# Interface mutations in an antibody Fv designed against HSE1

The starting design is an antibody Fv that sits on a mostly helical surface of HSE1, a class E vacuolar protein-sorting machinery protein from the Fusarium solani species complex.

Target sequence, possibly a single domain: MFRASAAGPYDDVVIKATDESFTSEDWGAIIEVCDKVSGDQNGPKEAVQSIIRRLAHRNANVQLYTLEVRFACCLYVSSTNSHIARPCACAKLR

Starting Fv: VH: QVQLQESGPGLVKPSQTLSLTCSFSGFSGSISNDMLGWIRQPSGKGLEWLAYIISRDYAFYNPSLKSRLTISKDTSKNQVSLKITSVTAADTAVYFCARTRVKGAAYWGQGTLVTVSS VL: DIQMTQSTSSLSASVGDRVTITCRASQRIEDSLAWYQQKPGKAVKLLIYYASNLQSGVPSRFSGSGSGTDYTLTISSLQQEDFATYFCQQRYYFPTTFGQGTKLEIK

Structure prediction before any mutation:
Amino acid sequence: MFRASAAGPYDDVVIKATDESFTSEDWGAIIEVCDKVSGDQNGPKEAVQSIIRRLAHRNANVQLYTLEVRFACCLYVSSTNSHIARPCACAKLR
Amino acid sequence: QVQLQESGPGLVKPSQTLSLTCSFSGFSGSISNDMLGWIRQPSGKGLEWLAYIISRDYAFYNPSLKSRLTISKDTSKNQVSLKITSVTAADTAVYFCARTRVKGAAYWGQGTLVTVSS
Amino acid sequence: DIQMTQSTSSLSASVGDRVTITCRASQRIEDSLAWYQQKPGKAVKLLIYYASNLQSGVPSRFSGSGSGTDYTLTISSLQQEDFATYFCQQRYYFPTTFGQGTKLEIK
Repeated sequence: MFRASAAGPYDDVVIKATDESFTSEDWGAIIEVCDKVSGDQNGPKEAVQSIIRRLAHRNANVQLYTLEVRFACCLYVSSTNSHIARPCACAKLR
Repeated sequence: QVQLQESGPGLVKPSQTLSLTCSFSGFSGSISNDMLGWIRQPSGKGLEWLAYIISRDYAFYNPSLKSRLTISKDTSKNQVSLKITSVTAADTAVYFCARTRVKGAAYWGQGTLVTVSS
Repeated sequence: DIQMTQSTSSLSASVGDRVTITCRASQRIEDSLAWYQQKPGKAVKLLIYYASNLQSGVPSRFSGSGSGTDYTLTISSLQQEDFATYFCQQRYYFPTTFGQGTKLEIK
């Protein structure tokens, strides 16, 4: 049985945005991740951890949807502030 | 079969506003759940990303042009529009719309040439 | 902004040749790189995503490789229809940026 890793504050919303039954991206769910992450000073850092945990999923579509979440969060965070924004971590696909 | 087609004015005078429209067809349902964008290519040069839009509150702009760009999405017409204010000769380019995903932009229009000239 | 440099602007090769096109990022982009093919009068075509993954419907003679800052598109046996301009794009940093392109001319 797969042992659950440490839970983070964004695991549930990332999982909802990356459901393996999806046939295409759910941008509404992805935007919800971005909204929750941007509302928290530690949000981007914690979201990176949730994204890394979700990328460990064996399903290739889940991995792609999770990278879409990372991409959207990068756009959202970068477009809304004037600092040098750092994108969320990206794992190689496969 | 997703198809994208750009429509633009062809010729625009300096200091005016350039308006572009992208029409979408060949997918089930509306464009409400898509990230759509604009990319341009000046003659003999590389591609430059301009903007993405998901919805009215989630539009993203290239910082180098942000003050001059407005992107909008009309899901009832399956259209995305781009406006560029205060154009100069540097805005002469072929303008492409595209639908982008995590993989990148898999669906592009064929492009529309806009020339900025007096 | 991250600069994407394709050091070769034009490249000539013959049908059947192995062709390599390079792209260098000004910073590490963690494999978030796509390759595109552009032909006059046609829609741009995505070839490779995340550095090494072949897009559906793209012939297997196309492949991508590289890591960090240095990436390569390879055509293993060049065909007549491969005459085009090839662009790389990084999607790791905001704003997303493209290389200047490499025009492949078939002799």

Binder residues are labelled heavy or light and numbered sequentially along each chain. Heavy CDR-H1 and CDR-H2 cover target W27, I31, F71, L75 and Y76, while CDR-H3 reaches target E25, L64, L67 and E68. The light chain lies alongside, touching target L67, R70, F71, L75 and residues toward the C-terminus. All structures and binding effects described here are computed predictions, not measurements. Each variant is compared with its parent, the best design up to that point.

1. Heavy Y52->N and light F94->L together replace two aromatic residues, the first resting on target F71 and L75, the second on target L75 and S78. Judged against the parent, the pair confers greatly diminished predicted binding. The variant cannot be placed reliably on the target. Loss of aromatic cover around target L75 is a plausible cause, though the two effects cannot be separated.

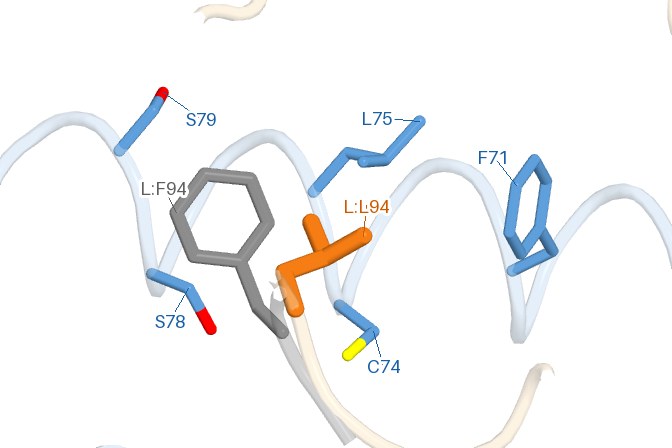
Light F94->L, laid onto the parent's pose near target F71, L75 and S78, with the old side chain gray, the new one orange and target residues blue. Throughout, dashed lines are the polar contacts of just the one model drawn; only those that persist from model to model count as bonds in the text.

2. Light Y50->V shortens a CDR-L2 residue that lies against target L67 and L93. The mutation leaves predicted affinity about as it is, and the parent stays. Valine only grazes target L64 and L67, which suggests that the ring's packing contributes little.

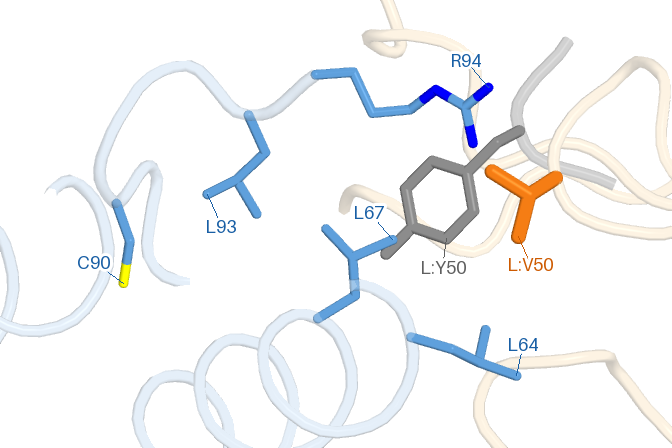
Light Y50->V with target L64, L67 and L93.

3. Heavy N33->I replaces a CDR-H1 amide that touches target W27 and hydrogen-bonds to the backbone of target E25 and W27. Applied to the parent, it is roughly binding-neutral in the model and is not kept. Isoleucine makes only marginal contact with target W27. The lost hydrogen bonds may be worth little more than those the same groups can make with water.

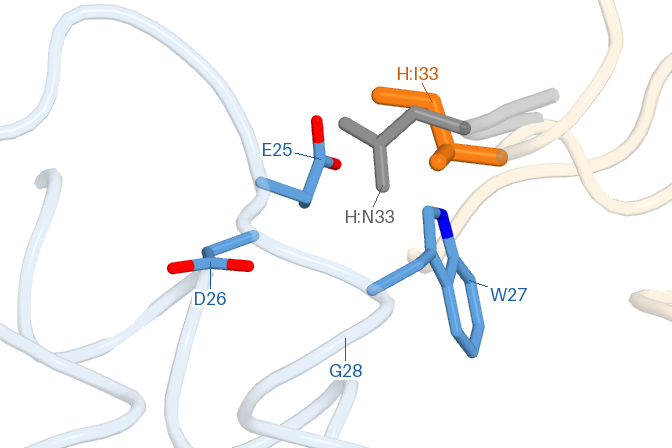
Heavy N33->I beside target E25, D26, W27 and G28.

4. Light R91->L removes the charge from a CDR-L3 residue that leans on target F71. With it in place, the binder is predicted to about match the parent, which is retained. Leucine still meets target F71, heavy V102 shifts from target L64 to F71, and heavy K103 picks up target L64. The arginine's charge appears dispensable.

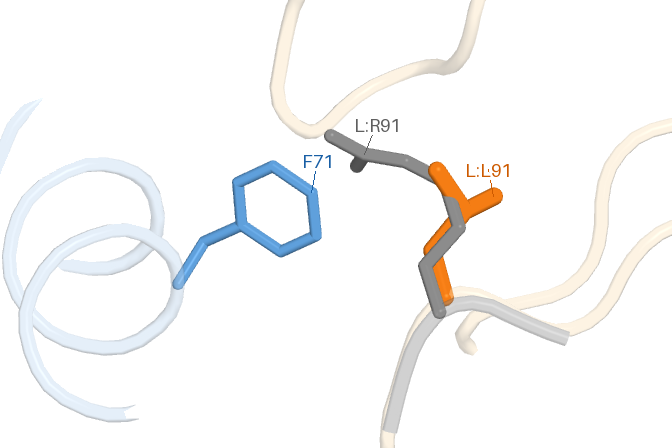
Light R91->L with target F71.

5. Light N53->M puts a longer, nonpolar side chain at a CDR-L2 position that just brushes target L93. The computed binding call is essentially unchanged, and the mutation is dropped. Methionine finds no lasting contact, consistent with a position at the edge of the interface.

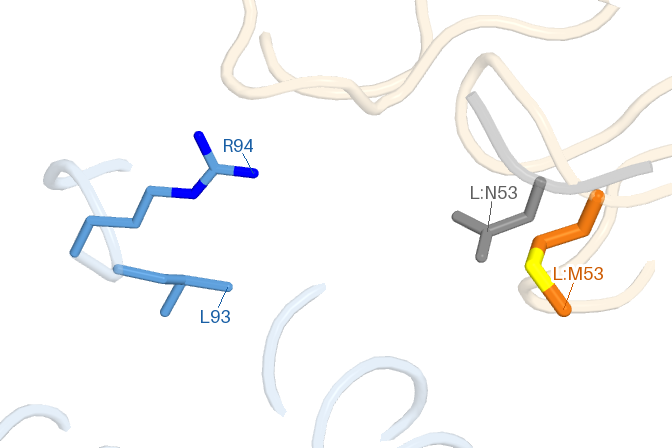
Light N53->M near target L93 and R94.

6. Light R91->N exchanges the arginine on target F71 for a short, neutral amide. Under this mutation, predicted binding is largely unaffected, so the parent stands. Asparagine keeps the contact, and heavy V102 again moves from target L64 to F71. The position seems to tolerate both polar and nonpolar replacements.

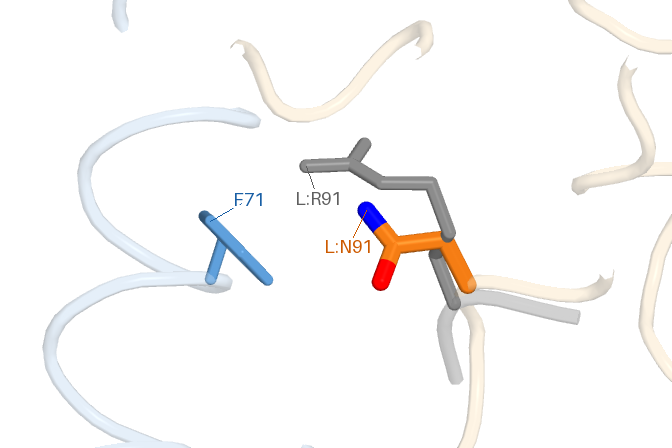
Light R91->N with target F71.

7. Light F94->K replaces the CDR-L3 ring on target L75 and S78 with a flexible, charged side chain. Relative to the parent, it confers sharply diminished predicted binding and is discarded. No dependable pose emerges. Lysine probably lacks the ring's broad packing surface, and its charge would be costly to bury beside a leucine.

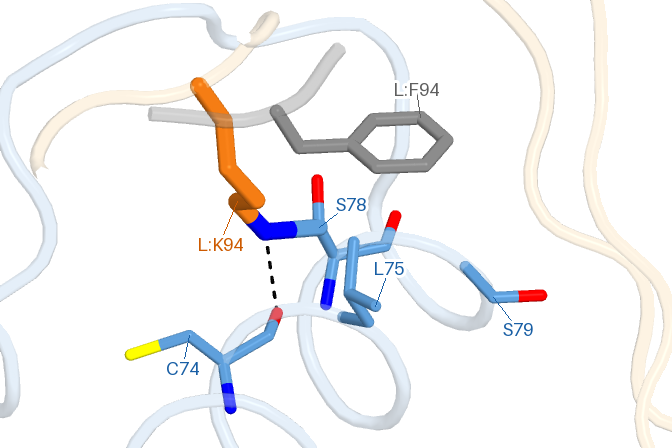
Light F94->K with target C74, L75, S78 and S79.

8. Light Y50->M substitutes a flexible thioether for the ring touching target L67 and L93. Expected affinity stays about where it is, and the parent is kept. Methionine holds target L67 only. Heavy V102 gains a backbone hydrogen bond to target E25 and light R91 a salt bridge to target E68, while light Y92 leaves target C90. As with valine, the ring appears unnecessary.

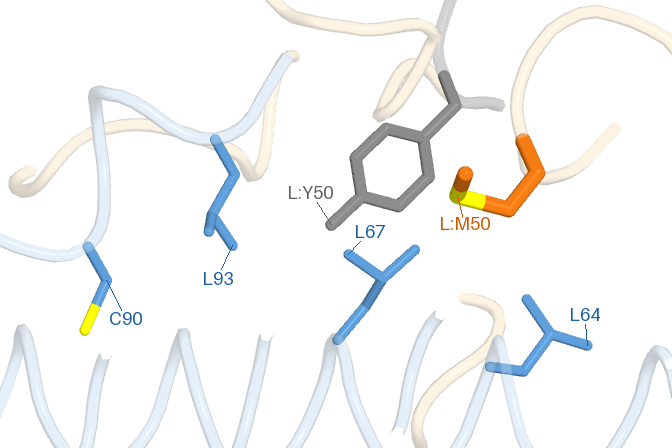
Light Y50->M with target L64, L67, C90 and L93.

9. Heavy F60->L shrinks a CDR-H2 residue spanning target L75, Y76 and S79. Applied to the parent, it is predicted to disfavor binding and is not adopted. The pose is too uncertain to assign new contacts. Since leucine is also hydrophobic, the ring's size or flat shape may be what matters.

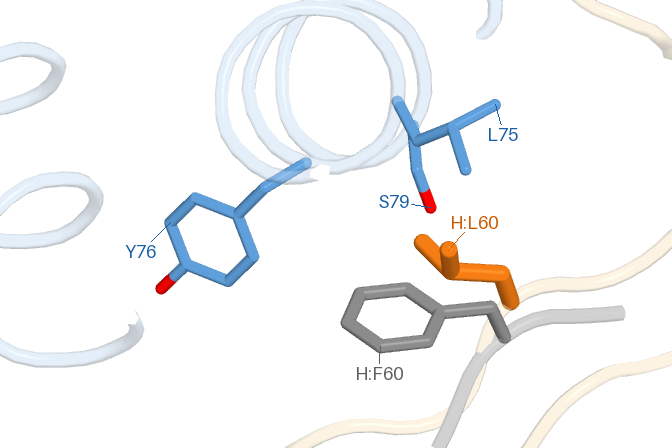
Heavy F60->L with target L75, Y76 and S79.

10. Heavy D34->M removes a CDR-H1 carboxylate that only skims target W27. With it in place, the binder outperforms the parent in predicted binding and becomes the new parent. Methionine touches target W27 just as lightly, so direct packing does not explain the gain. Elsewhere, heavy R99 forms a salt bridge with target E25, and light Y92 loses target C90. Removing a negative charge may free heavy R99 to pair, or ease the approach to the acidic target loop at E25 and D26.

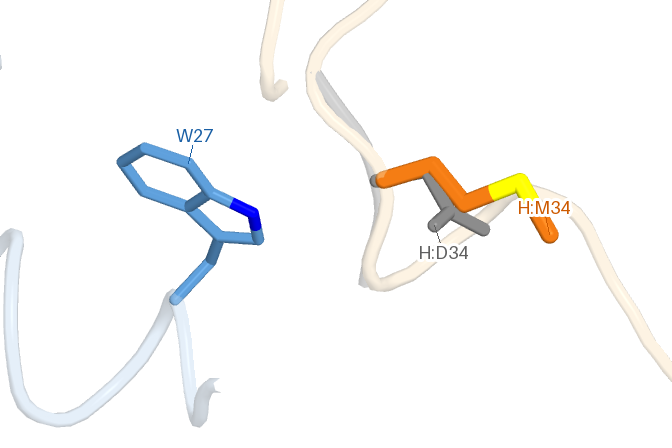
Heavy D34->M beside target W27.

11. Heavy Y58->R is combined with light E30->D. The CDR-H2 tyrosine contacts target I31, D35 and Y76 and hydrogen-bonds to D35; the CDR-L1 glutamate has no stable contact in this parent. The computed binding call is an improvement, and both mutations are carried forward. Arginine still lies along target I31 and Y76, and now forms a salt bridge with D35 and a hydrogen bond to Y76. Light D30 meets target K92 and light T96 meets target F71, although light R28 comes near the like charge of target K92. The salt bridge is a likely contributor, but neither mutation is tested alone.

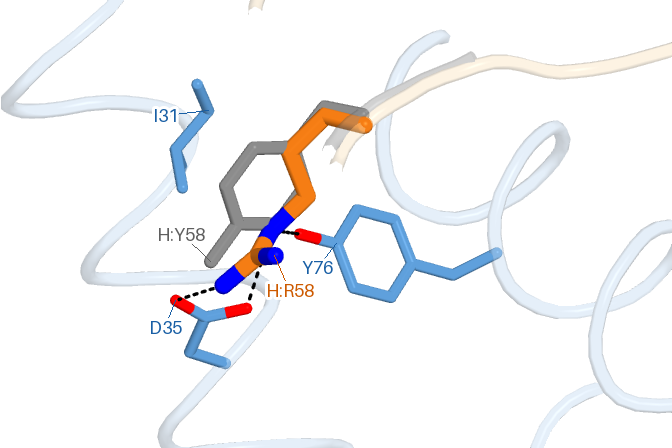
Heavy Y58->R with target I31, D35 and Y76.

12. Heavy R58->L replaces the arginine that engages target I31, D35 and Y76. Under this mutation, predicted binding is far worse, so arginine stays. Leucine reaches only target I31. The backbone hydrogen bond from light Y92 to target R70 also disappears, as does the light T96 contact with target F71. The position apparently needs reach and a hydrogen-bond donor for target D35, which both tyrosine and arginine supply.

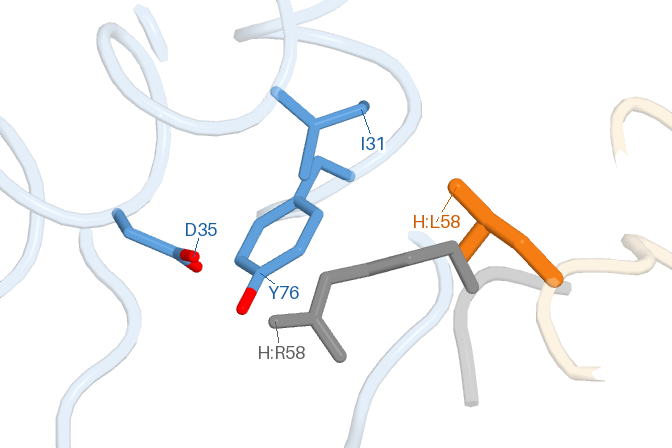
Heavy R58->L with target I31, D35 and Y76.

13. Heavy V102->S introduces a hydroxyl at a CDR-H3 position that touches target L67 and E68 and hydrogen-bonds to E68 through its backbone. Judged against the parent, it confers improved predicted binding and is carried forward. Serine keeps the backbone bond, adds another hydrogen bond to target E68, and contacts target F71 instead of L67. Light F94 gains target F71 and C74, light Y50 gains target L64, and light R28 no longer sits close to target K92. Heavy F60 loses target S79, and light T96 loses target F71. A small donor probably suits the target carboxylate better than valine and may let neighbouring rings settle closer.

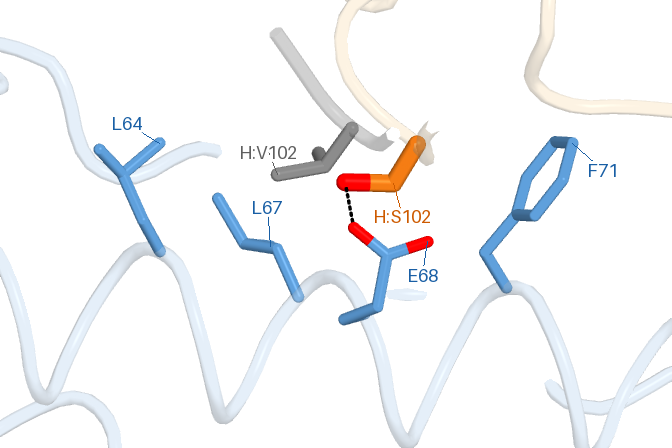
Heavy V102->S with target L64, L67, E68 and F71.

14. Light D31->G removes a CDR-L1 side chain with no persistent target contact. This leaves predicted affinity much as it is, and the mutation is not retained. Glycine likewise makes no stable contact. Heavy F60 regains target S79, and light Y92 touches target P87 and hydrogen-bonds to its backbone, but these additions bring no evident benefit.

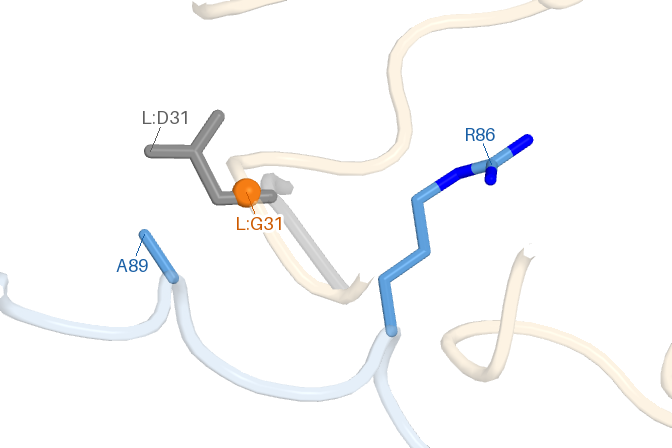
Light D31->G with target R86 and A89.

15. Light R91->I places a beta-branched side chain at the position resting on target F71. Applied to the parent, it disfavors modelled binding and is set aside. Isoleucine keeps the contact and heavy F60 regains target S79, but light F94 loses target F71 and C74. Branching near the backbone may disturb CDR-L3 in a way that leucine and asparagine do not. However, those two mutations are made in an earlier parent lacking these light F94 contacts, so the background could also explain the difference.

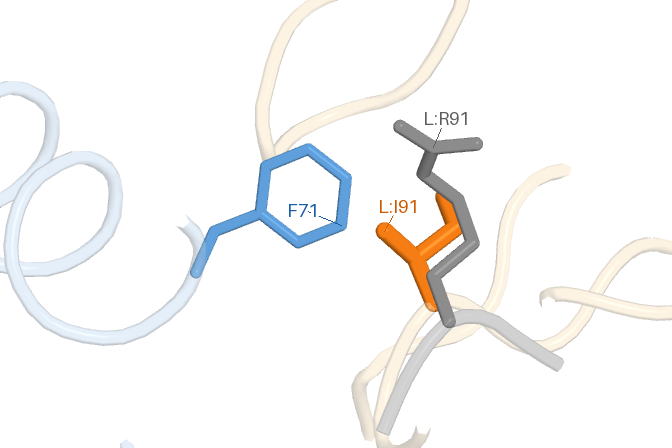
Light R91->I with target F71.

The best design overall is variant 13, carrying heavy D34->M, Y58->R and V102->S together with light E30->D. Its predicted binding is far better than that of the starting design, and its interface is modelled with moderate confidence.

Final Fv: VH: QVQLQESGPGLVKPSQTLSLTCSFSGFSGSISNMMLGWIRQPSGKGLEWLAYIISRDRAFYNPSLKSRLTISKDTSKNQVSLKITSVTAADTAVYFCARTRSKGAAYWGQGTLVTVSS VL: DIQMTQSTSSLSASVGDRVTITCRASQRIDDSLAWYQQKPGKAVKLLIYYASNLQSGVPSRFSGSGSGTDYTLTISSLQQEDFATYFCQQRYYFPTTFGQGTKLEIK

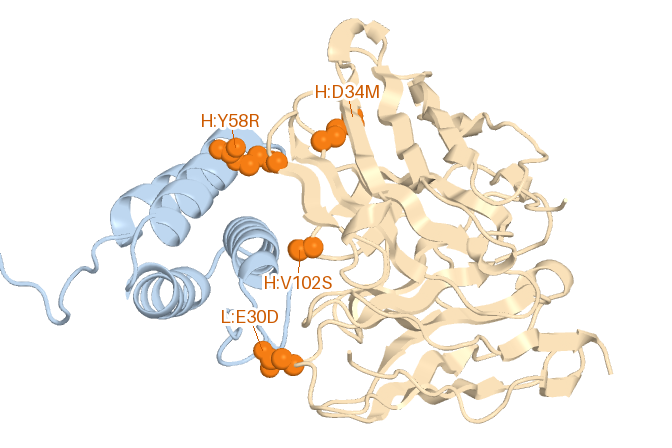
The whole final complex, with the target pale blue, the binder pale orange and side chains that differ from the start as orange spheres.

Against this target, the predictions favor aromatic cover over the patch around target F71, L75 and Y76. Heavy F60 and light F94 each have support from a single mutation, whereas heavy Y52 is changed only in a pair. Heavy M35 and I54 extend the nonpolar contact to target W27 and I31, though neither is varied.

Around that patch, the predictions favor partners for the target's acids: arginine at heavy 58 for target D35, a small hydroxyl at heavy 102 for target E68, and methionine over aspartate at heavy 34, with heavy R99 and R101 pairing with target E25. Heavy 33 and light 31, 50 and 53 tolerate the replacements tried. The changes to avoid, by these predictions, are trading the central rings for smaller or charged side chains, placing a short nonpolar residue at heavy 58 and, in the final background, using isoleucine at light 91.